Q: What chemical problem does this site pose for an antibody?

A: The target, an HTH HARE-type domain-containing protein from Phycisphaerales, presents helices and loops where positive charges and small polar groups surround a few hydrophobic side chains. A binder has to cover the greasy parts while replacing the hydrogen bonds that the polar parts make with water. The structures and binding effects here are a model's predictions, plausible but unmeasured.

Q: The target sequence is MAKKRMMKKKTARSGKATMKSMSISDLQAELKVRQREVSKLQRRREKLYEQLAAVDSELASLGALSTSGSVLRRPKNEMNLVDSLAKMLSGKTMSVTEAAEQVQKEGYMTTASNFRTIVNQALIRETKVFKKVARGQYTAR
The starting antibody Fv, numbered sequentially along each chain, is VH: EVQLQESGPSLVKPSQTLSLTCSVTGVSITDDYWNWIRKFPGNKFEYMGYIDVDGMTLYNPSLKSRISFTRDTSKNQFYLKLNSVTTEDTATYYCAIGNGEIWGAGTTVTVSS VL: DVVMTQSPVSLPVSLGDQASISCRSSQSLLLEYGDNWLHWFLQKPGQSPKLLIYKASDRQSGVPDRFSGSGSGTDFTFKISRVEAEDLGVYFCFQFYHNPVTFGGGTKLEIK

In silico complex, binder last:
């Protein structure tokens, strides 16, 4: 929602702190800079996908990878889900819904359309890693 | 030990609402997520959806317009309502915990005019 | 919907034989290394379903070690190393990775 409007309140840091006044033209210039940065990263990502697809094709022809579309379509995460959730929840508490949304906003990528349930299971079954601190509220141990 | 038991009518007329109860012992229903699954004649299972630890629901899209789940944490029960039933809803209905670690015994519901 | 294809439909065996059941999904069920959201259960006549294997290869508590699961992505296998009379019934796979959850058509394990 807030992502669409470029008009900022007087604060730039935490979204509420005092900030210098910016003109509409200043805000428009900043938006164009960000858009160019996004476009550059998107092209790099596309190129990396092409390289990965070529490698995966070679592996598949040697029988080392499943030919399923899922592996070929998504980049690998830096950490597995449990570690990603644990890092995100260090010193914080979240509901299952909040955790599933926030971990993806922080870069966890998945093809699962049932992802919220997968997060639900991680939080309630991985008891060496997570704990329930209130009804529906979880944190990292 | 965790136990689940389905209960409700065995016969429902077309166009009526089917209401089923799953009674749970051995664990609080607020500590896990809870599923409804049905089995049609011919060994065909269909997942209906779940209600989770937060009380949030997820439904099979094919049923979404007709189905609702609720729970009563004081009775340790969760519920299925399926509106506007037809003979195609004739099945054995099961409740289950989590990934299906434990299922109820199932209750057979016949929809007949 | 993810289509789950089980084979064979019927599997006649002698007691003590190895049994092997295949389950293929129309889409990958792999979240990450070894974390496949494919489960196996048994339903005996007149009884509740009983979970045997979860996440493709993990045995549910209380399930004998003669039951095993393997596979990843879209191709999964369930095995019984030595079939016993109590193992007879219909075996099902199901996936919990995509909504809606979907089930295989079942494999009836029966004595020759």
């Amino acid at each position: 929602m807030a992502k669409k409007r470029m008009m900022k309140k007087k604060t730039a840091r935490s979204g509420k702190a005092t900030m210098k006044s910016m003109s509409i033209s200043d805000l428009q210039a900043e938006l164009k800079v960000r858009q160019r940065e996004v476009s550059k990263l998107q092209r790099r990502r596309e190129k990396l996908y092409e390289q990965l697809a070529a490698v995966d094709s070679e592996l598949a022809s040697l029988g080392a990878l499943s030919t399923s579309g899922s592996v070929l379509r998504r980049p690998k995460n830096e950490m597995n889900l449990v570690d990603s959730l644990a890092k995100m929840l260090s010193g914080k508490t979240m509901s299952v819904t909040e955790a599933a949304e926030q971990v993806q906003k922080e870069g966890y990528m998945t093809t699962a359309s049932n992802f919220r349930t997968i997060v639900n299971q991680a939080l309630i079954r991985e008891t060496k890693v997570f704990k329930k601190v209130a009804r529906g509220q979880y944190t990292a141990r | 030990e965790v136990q689940l038991q389905e209960s409700g009518p065995s016969l429902v007329k077309p166009s009526q609402t089917l209401s089923l109860t799953c009674s749970v012992t051995g664990v609080s229903i607020t500590d896990d997520y809870w599923n409804w699954i049905r089995k049609f004649p011919g060994n065909k299972f269909e997942y209906m959806g779940y209600i989770d630890v937060d009380g949030m629901t997820l439904y099979n899209p094919s049923l979404k317009s007709r189905i609702s789940f609720t729970r009563d944490t004081s009775k340790n029960q969760f519920y299925l309502k399926l509106n506007s039933v037809t003979t195609e809803d004739t099945a054995t209905y099961y409740c289950a915990i989590g990934n299906g670690e434990i299922w109820g015994a199932g209750t057979t519901v016949t929809v007949s005019s | 919907d993810v289509v789950m294809t089980q084979s064979p439909v019927s599997l006649p065996v002698s007691l003590g034989d190895q049994a092997s059941i295949s389950c293929r999904s129309s889409q990958s069920l792999l979240l990450e290394y070894g974390d496949n959201w494919l489960h196996w259960f048994l339903q005996k006549p007149g009884q509740s379903p009983k979970l045997l294997i979860y996440k493709a290869s993990d045995r549910q508590s209380g399930v004998p070690d003669r039951f095993s699961g393997s596979g990843s992505g879209t191709d999964f296998t369930f095995k019984i190393s030595r079939v016993e009379a109590e193992d007879l019934g219909v075996y099902f796979c199901f996936q919990f990775y995509h909504n809606p959850v979907t089930f295989g058509g079942g494999t009836k394990l029966e004595i020759k």

The first mutant combines light-chain S28G and Y97D. S28 has no steady contact, while Y97, in CDR-L3, packs against target T111, A112 and I118 and hydrogen-bonds to T111 and the S113 and N114 backbone. What happens?

A: It comes out far behind the starting design in the prediction, with no reliable pose. Aspartate probably cannot replace the ring's packing, though glycine may also loosen CDR-L1.

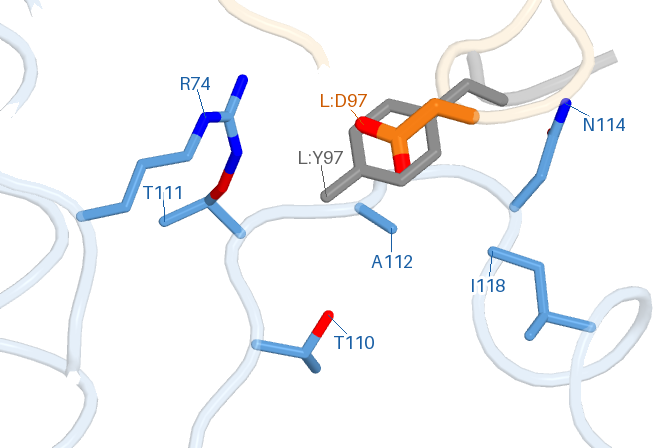
Light-chain Y97D near target T111, A112 and I118, with the old side chain gray, the new one orange and target residues blue. Only one of the repeated predictions is pictured each time, with dashes for its possible hydrogen bonds; a bond that most other predictions lack is treated as absent in the text.

Q: Next are heavy-chain M56Y and light-chain N99S. M56, in CDR-H2, grazes target T97 and R116, and N99 bonds to target S113 through its backbone.

A: The calculation favors this mutant, which becomes the current lead. Y56 packs on R116, S99 keeps the backbone bond, and heavy-chain Y33 gains packing on target Q121. An aromatic ring suits arginine's flat charged group, although either substitution could be responsible.

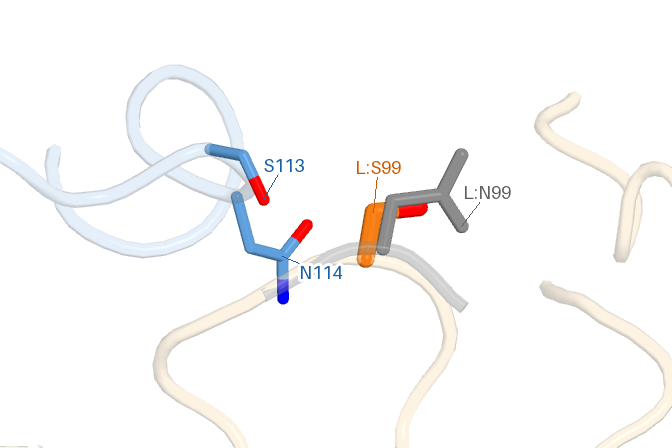
Light-chain N99S beside target S113 and N114.

Q: What about light-chain F96Y with Y97D? F96 packs on target T117 and bonds to N114 through its backbone, and Y97 lies against target T111, A112 and I118.

A: Binding is predicted to be much worse, and no trustworthy pose emerges. Both mutants with this result share Y97D, which points to the aspartate without clearing the added hydroxyl at 96.

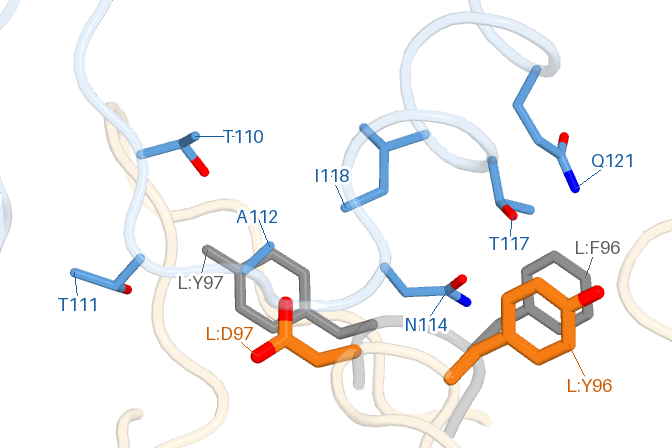
Light-chain F96Y and Y97D near target T111, N114, T117 and I118.

Q: Suppose light-chain F96M replaces that ring on target T117, alongside heavy-chain T30P. T30 makes a backbone hydrogen bond to target K132.

A: This pair is predicted to boost binding and becomes the current lead. P30 has no steady contact, and M96 keeps only the backbone bond to N114. The pose shifts, bringing heavy-chain D54 against target G136 and light-chain S99 against N114. The benefit may come from this reseating, since the altered residues themselves lose contacts.

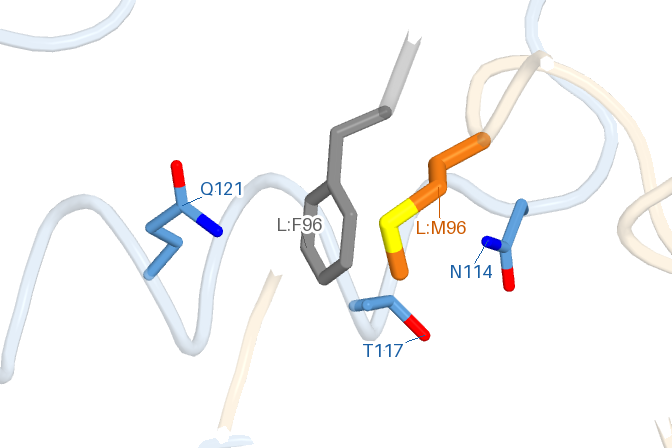
Light-chain F96M near target N114, T117 and Q121.

Q: How do light-chain W37L and M96S fare? W37, a framework residue, packs on target I118 and Q121, and M96 has its backbone bond to N114.

A: They are strongly disfavored by the calculation. L37 reaches I118 but not Q121, while S96 retains the bond. Light-chain L31 loses its packing on target L81 and Y108, and heavy-chain D32 its packing on I124. Shrinking both side chains probably leaves the interface poorly filled.

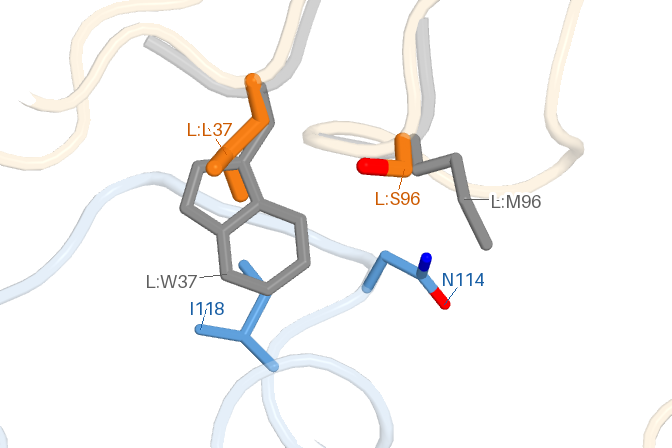
Light-chain W37L and M96S near target N114 and I118, with the old binder laid onto the new pose.

Q: Now take heavy-chain D52E and light-chain S99D. D52 forms a salt bridge with target R116, and S99 bonds to S113 through its backbone and packs on N114.

A: Predicted binding is about the same, so the current lead stays. E52 keeps the bridge and adds a hydrogen bond to target N120, D99 preserves the serine's contacts, and heavy-chain D54 pairs with target R135. Position 99 seems tolerant, plausibly because its bond uses the backbone. The added contacts bring no evident gain.

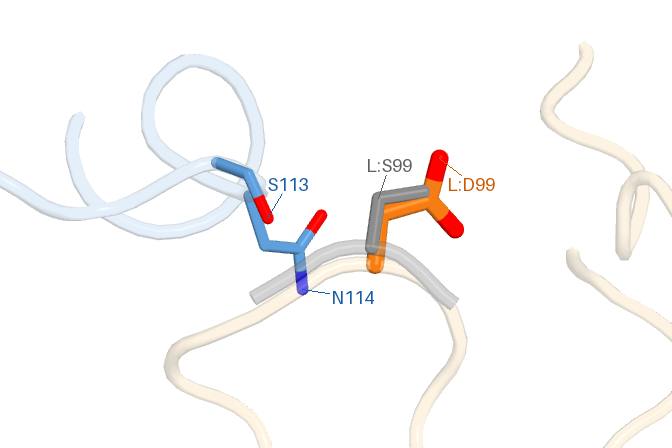
Light-chain S99D beside target S113 and N114.

Q: Heavy-chain G98, in CDR-H3, only brushes target R125, and light-chain V101 only brushes N114. What do G98L and V101S do?

A: The mutant comes out behind in the prediction. L98 hardly reaches target Q121, and S101 hydrogen-bonds to N114. Despite some new packing elsewhere, heavy-chain D32 loses its salt bridge to R125 and D54 its contacts with G136. Replacing glycine with a bulky residue may disturb the neighboring loops.

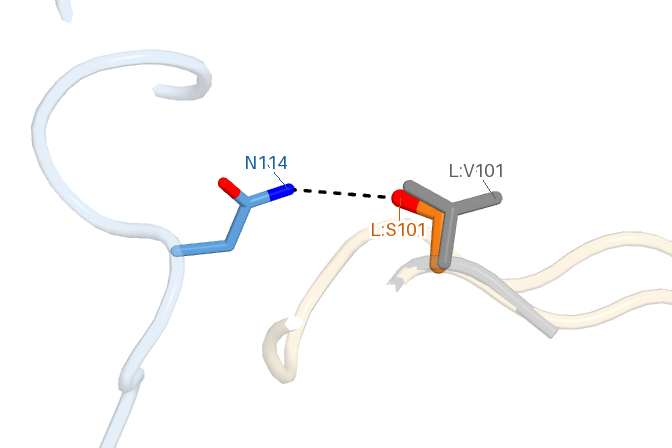
Light-chain V101S beside target N114, with the old binder laid onto the new pose.

Q: And heavy-chain Y50L with D52N? Y50 packs on target T117 and, in the starting design, hydrogen-bonds to it and R116. D52 pairs with R116.

A: These substitutions are predicted to diminish binding. In a shifted pose, L50 still packs on T117 but makes no hydrogen bond, and N52 merely skims target N120. Removing hydroxyl and charge together probably leaves this polar patch short of partners.

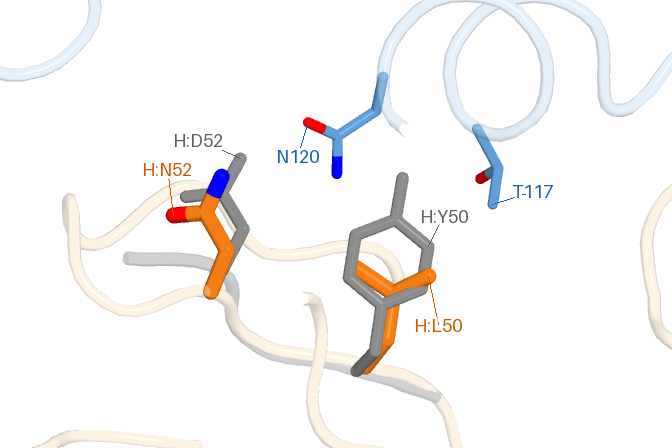
Heavy-chain Y50L and D52N near target T117 and N120, with the old binder laid onto the new pose.

Q: Consider heavy-chain V53W and light-chain Y97S. V53 has a backbone bond to target R135, and Y97 spans the T111 to N114 loop and I118.

A: The prediction puts this mutant far behind. W53 packs on R135, but S97 makes only glancing contact with the loop. The pose moves, and light-chain L31 leaves target L81 and Y108 for A112. Serine is probably too short to stand in for tyrosine, though the bulky tryptophan may contribute.

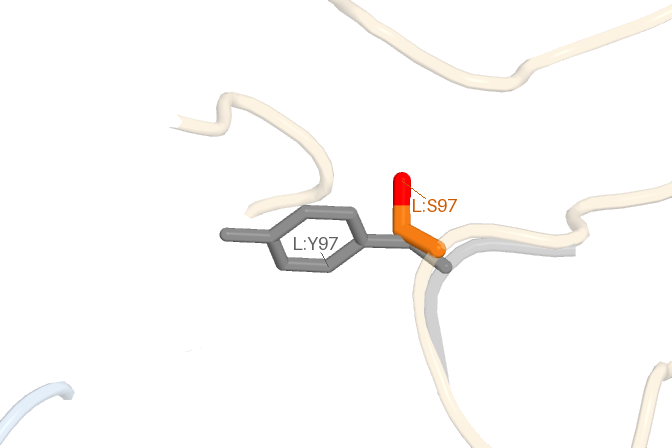
Light-chain Y97S, with the old binder laid onto the new pose and no target residue close enough to be drawn.

Q: What of heavy-chain D32L and light-chain K55R? D32, in CDR-H1, packs on target I124 and pairs with R125, while K55 scarcely meets Q121.

A: The calculation finds little difference, and the current lead stands. L32 packs on N120, Q121 and I124, and R55 has no steady contact. As the pose shifts, heavy-chain D31 gains hydrogen bonds to target N120, G136 and Y138, while the D32 and D52 salt bridges disappear. The new contacts appear to offset the lost ones.

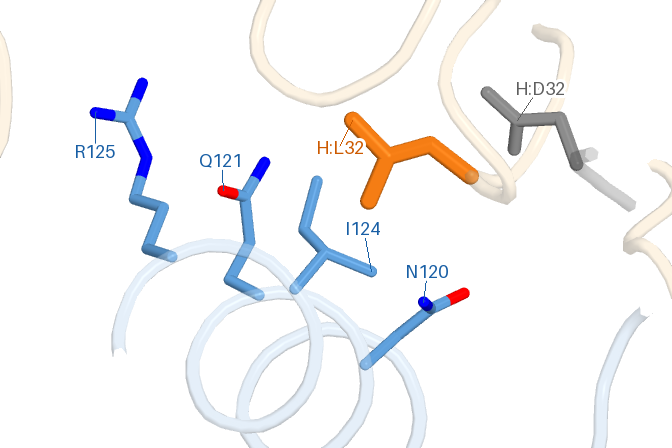
Heavy-chain D32L near target N120, Q121, I124 and R125.

Q: Next come light-chain L31F and M96D. L31, in CDR-L1, packs on target L81 and Y108, and M96 bonds to N114 through its backbone.

A: This mutant is predicted to bind far worse. Yet F31 keeps the packing and extends to target I118, and D96 keeps the bond, so the contacts do not explain it. One possible cost is burying a charge at 96.

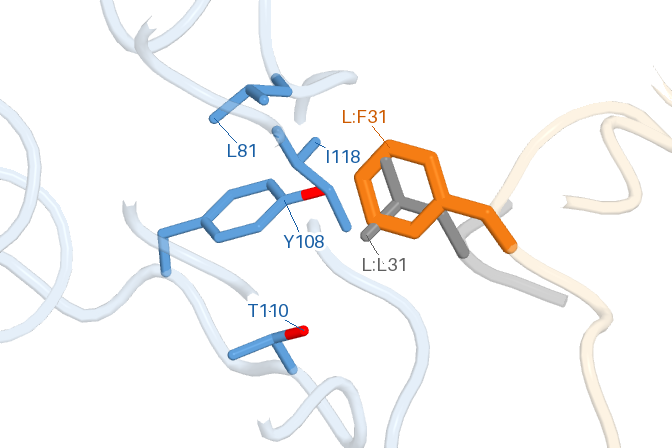
Light-chain L31F near target L81, Y108, T110 and I118.

Q: How about light-chain Y33I with Y97R? Y33 has no steady contact, while Y97 packs on target T111, A112 and I118.

A: The calculation heavily disfavors them and settles on no dependable pose. Arginine is long, but its flexible, charged side chain is probably a poor replacement for the ring. An effect of I33 cannot be excluded.

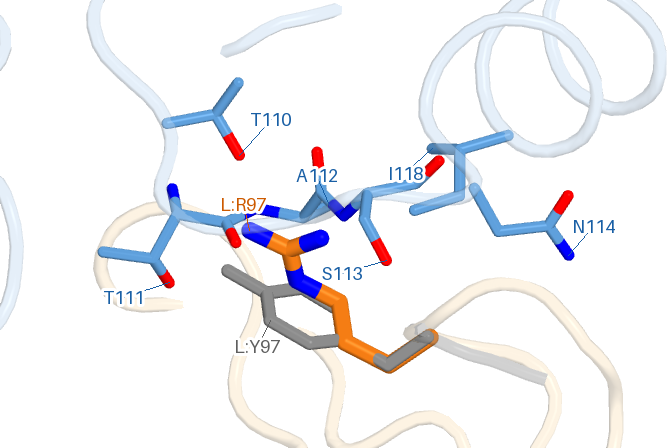
Light-chain Y97R near target T111, A112 and I118, with the mutant laid onto the earlier design's pose.

Q: What if light-chain Y97R, replacing that same ring, comes with H98G? H98 hydrogen-bonds to target S113.

A: Predicted binding again falls sharply. R97 keeps bonds to T111 and N114 and packing on A112, but loses I118 and the backbone bond to S113. G98 hardly contacts the loop. Together they probably loosen the hold of CDR-L3 around S113.

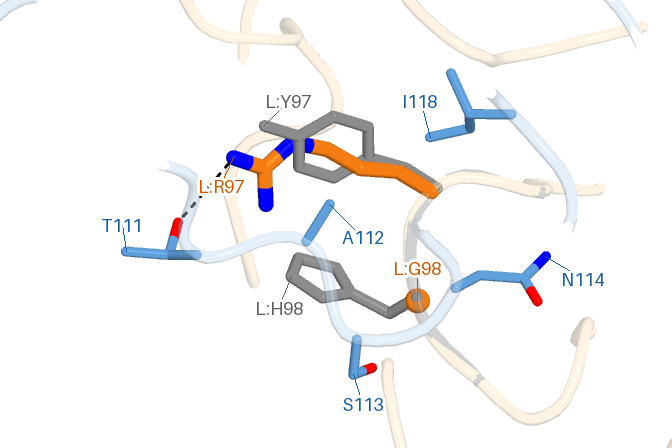
Light-chain Y97R and H98G near target T111, S113, N114 and I118, with the old binder laid onto the new pose.

Q: Turn to heavy-chain Y33L and V53Q. Y33 packs on target T117 and hydrogen-bonds to Q121, and V53 has its backbone bond to R135.

A: This mutant comes out ahead in the prediction and becomes the current lead. L33 packs on T117 and Q121, while Q53 hydrogen-bonds to target N120 and Y138 and packs on I124. Heavy-chain D32 now bonds to Q121, and D54 to R135 and Y138. Glutamine's reach and amide seem to suit this mixed surface, though the two substitutions cannot be credited separately.

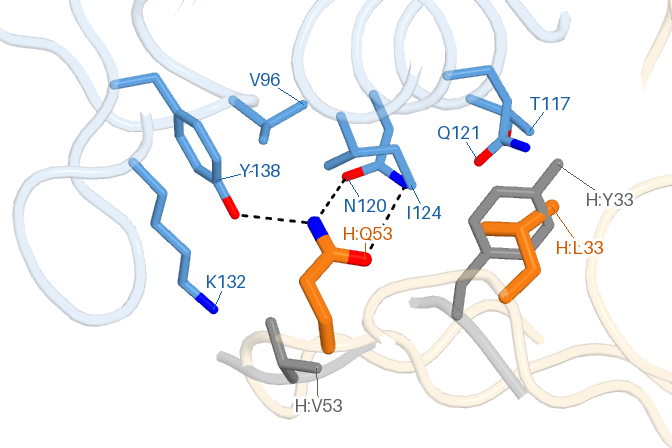
Heavy-chain Y33L and V53Q near target T117, N120, Q121, I124 and Y138.

Q: What follows from heavy-chain Y56R and light-chain Y97T? Y56 packs on target R116, and Y97 rests on T111, A112 and I118.

A: They are predicted to bind worse. R56 bonds to target T97 and packs on R116, but brings like charges together. Light-chain T97 retains only A112 packing and the backbone bond to N114. The pose shifts, and light-chain L31 and E32 lose contacts with target L81. Repulsion and lost packing may both matter.

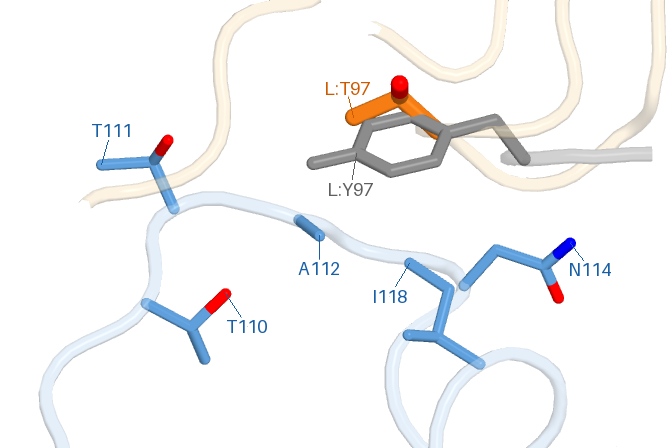
Light-chain Y97T near target T111, A112, N114 and I118.

Q: And heavy-chain D52P with light-chain M96L? D52 pairs with target R116, and M96 bonds to N114 through its backbone.

A: The calculation disfavors this mutant. L96 keeps the bond and adds packing on target T117, but P52 loses the salt bridge and only grazes N120. The pose shifts, costing heavy-chain Q53 its bond to N120 and D54 its bridge to target K132. Proline may distort CDR-H2 as well as removing its charge at 52.

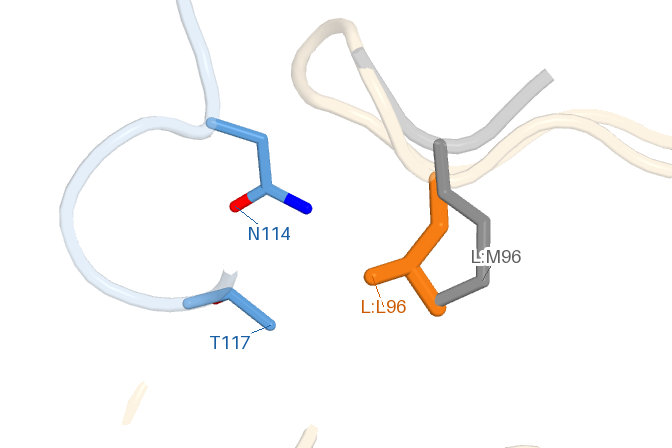
Light-chain M96L near target N114 and T117.

Q: Which design is best overall?

A: The current lead, with heavy-chain T30P, Y33L, V53Q and M56Y and light-chain F96M and N99S. It is predicted to bind far better than the start, with a confidently modelled interface.

Its sequence is VH: EVQLQESGPSLVKPSQTLSLTCSVTGVSIPDDLWNWIRKFPGNKFEYMGYIDQDGYTLYNPSLKSRISFTRDTSKNQFYLKLNSVTTEDTATYYCAIGNGEIWGAGTTVTVSS VL: DVVMTQSPVSLPVSLGDQASISCRSSQSLLLEYGDNWLHWFLQKPGQSPKLLIYKASDRQSGVPDRFSGSGSGTDFTFKISRVEAEDLGVYFCFQMYHSPVTFGGGTKLEIK

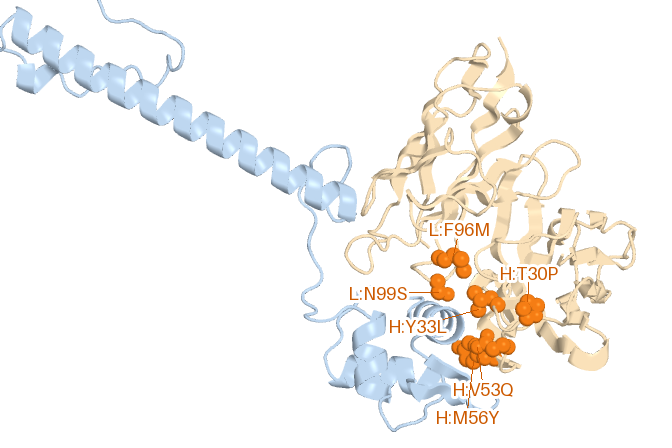
The whole final complex, with the target pale blue, the binder pale orange and side chains that differ from the start as orange spheres.

Q: What does this target want from a binder?

A: The predictions most consistently favor tyrosine at light-chain 97, packing on target T111, A112 and I118 while its backbone pairs with the loop. Every mutant replacing it falls behind, though each carries a second substitution. Around it they favor light-chain W37 on target I118 and Q121, L31 and E32 by L81 and Y108, H98 at S113, and methionine at 96. Light-chain 99 accepts several small polar residues.

On the heavy chain, the favored design sets D31 and D54 against target K132, D32 and E101 against R125, and D52 with aromatic Y56 against R116, though some salt bridges can be traded for other contacts. Y50 and L33 cover target T117, and the Q53 amide links N120 and Y138.

The predictions argue against small or charged residues at light-chain 96 and 97, a positive charge facing target R116, and stripping the polar groups from heavy-chain 50 and 52 together. Extra contacts alone do not ensure better predicted binding.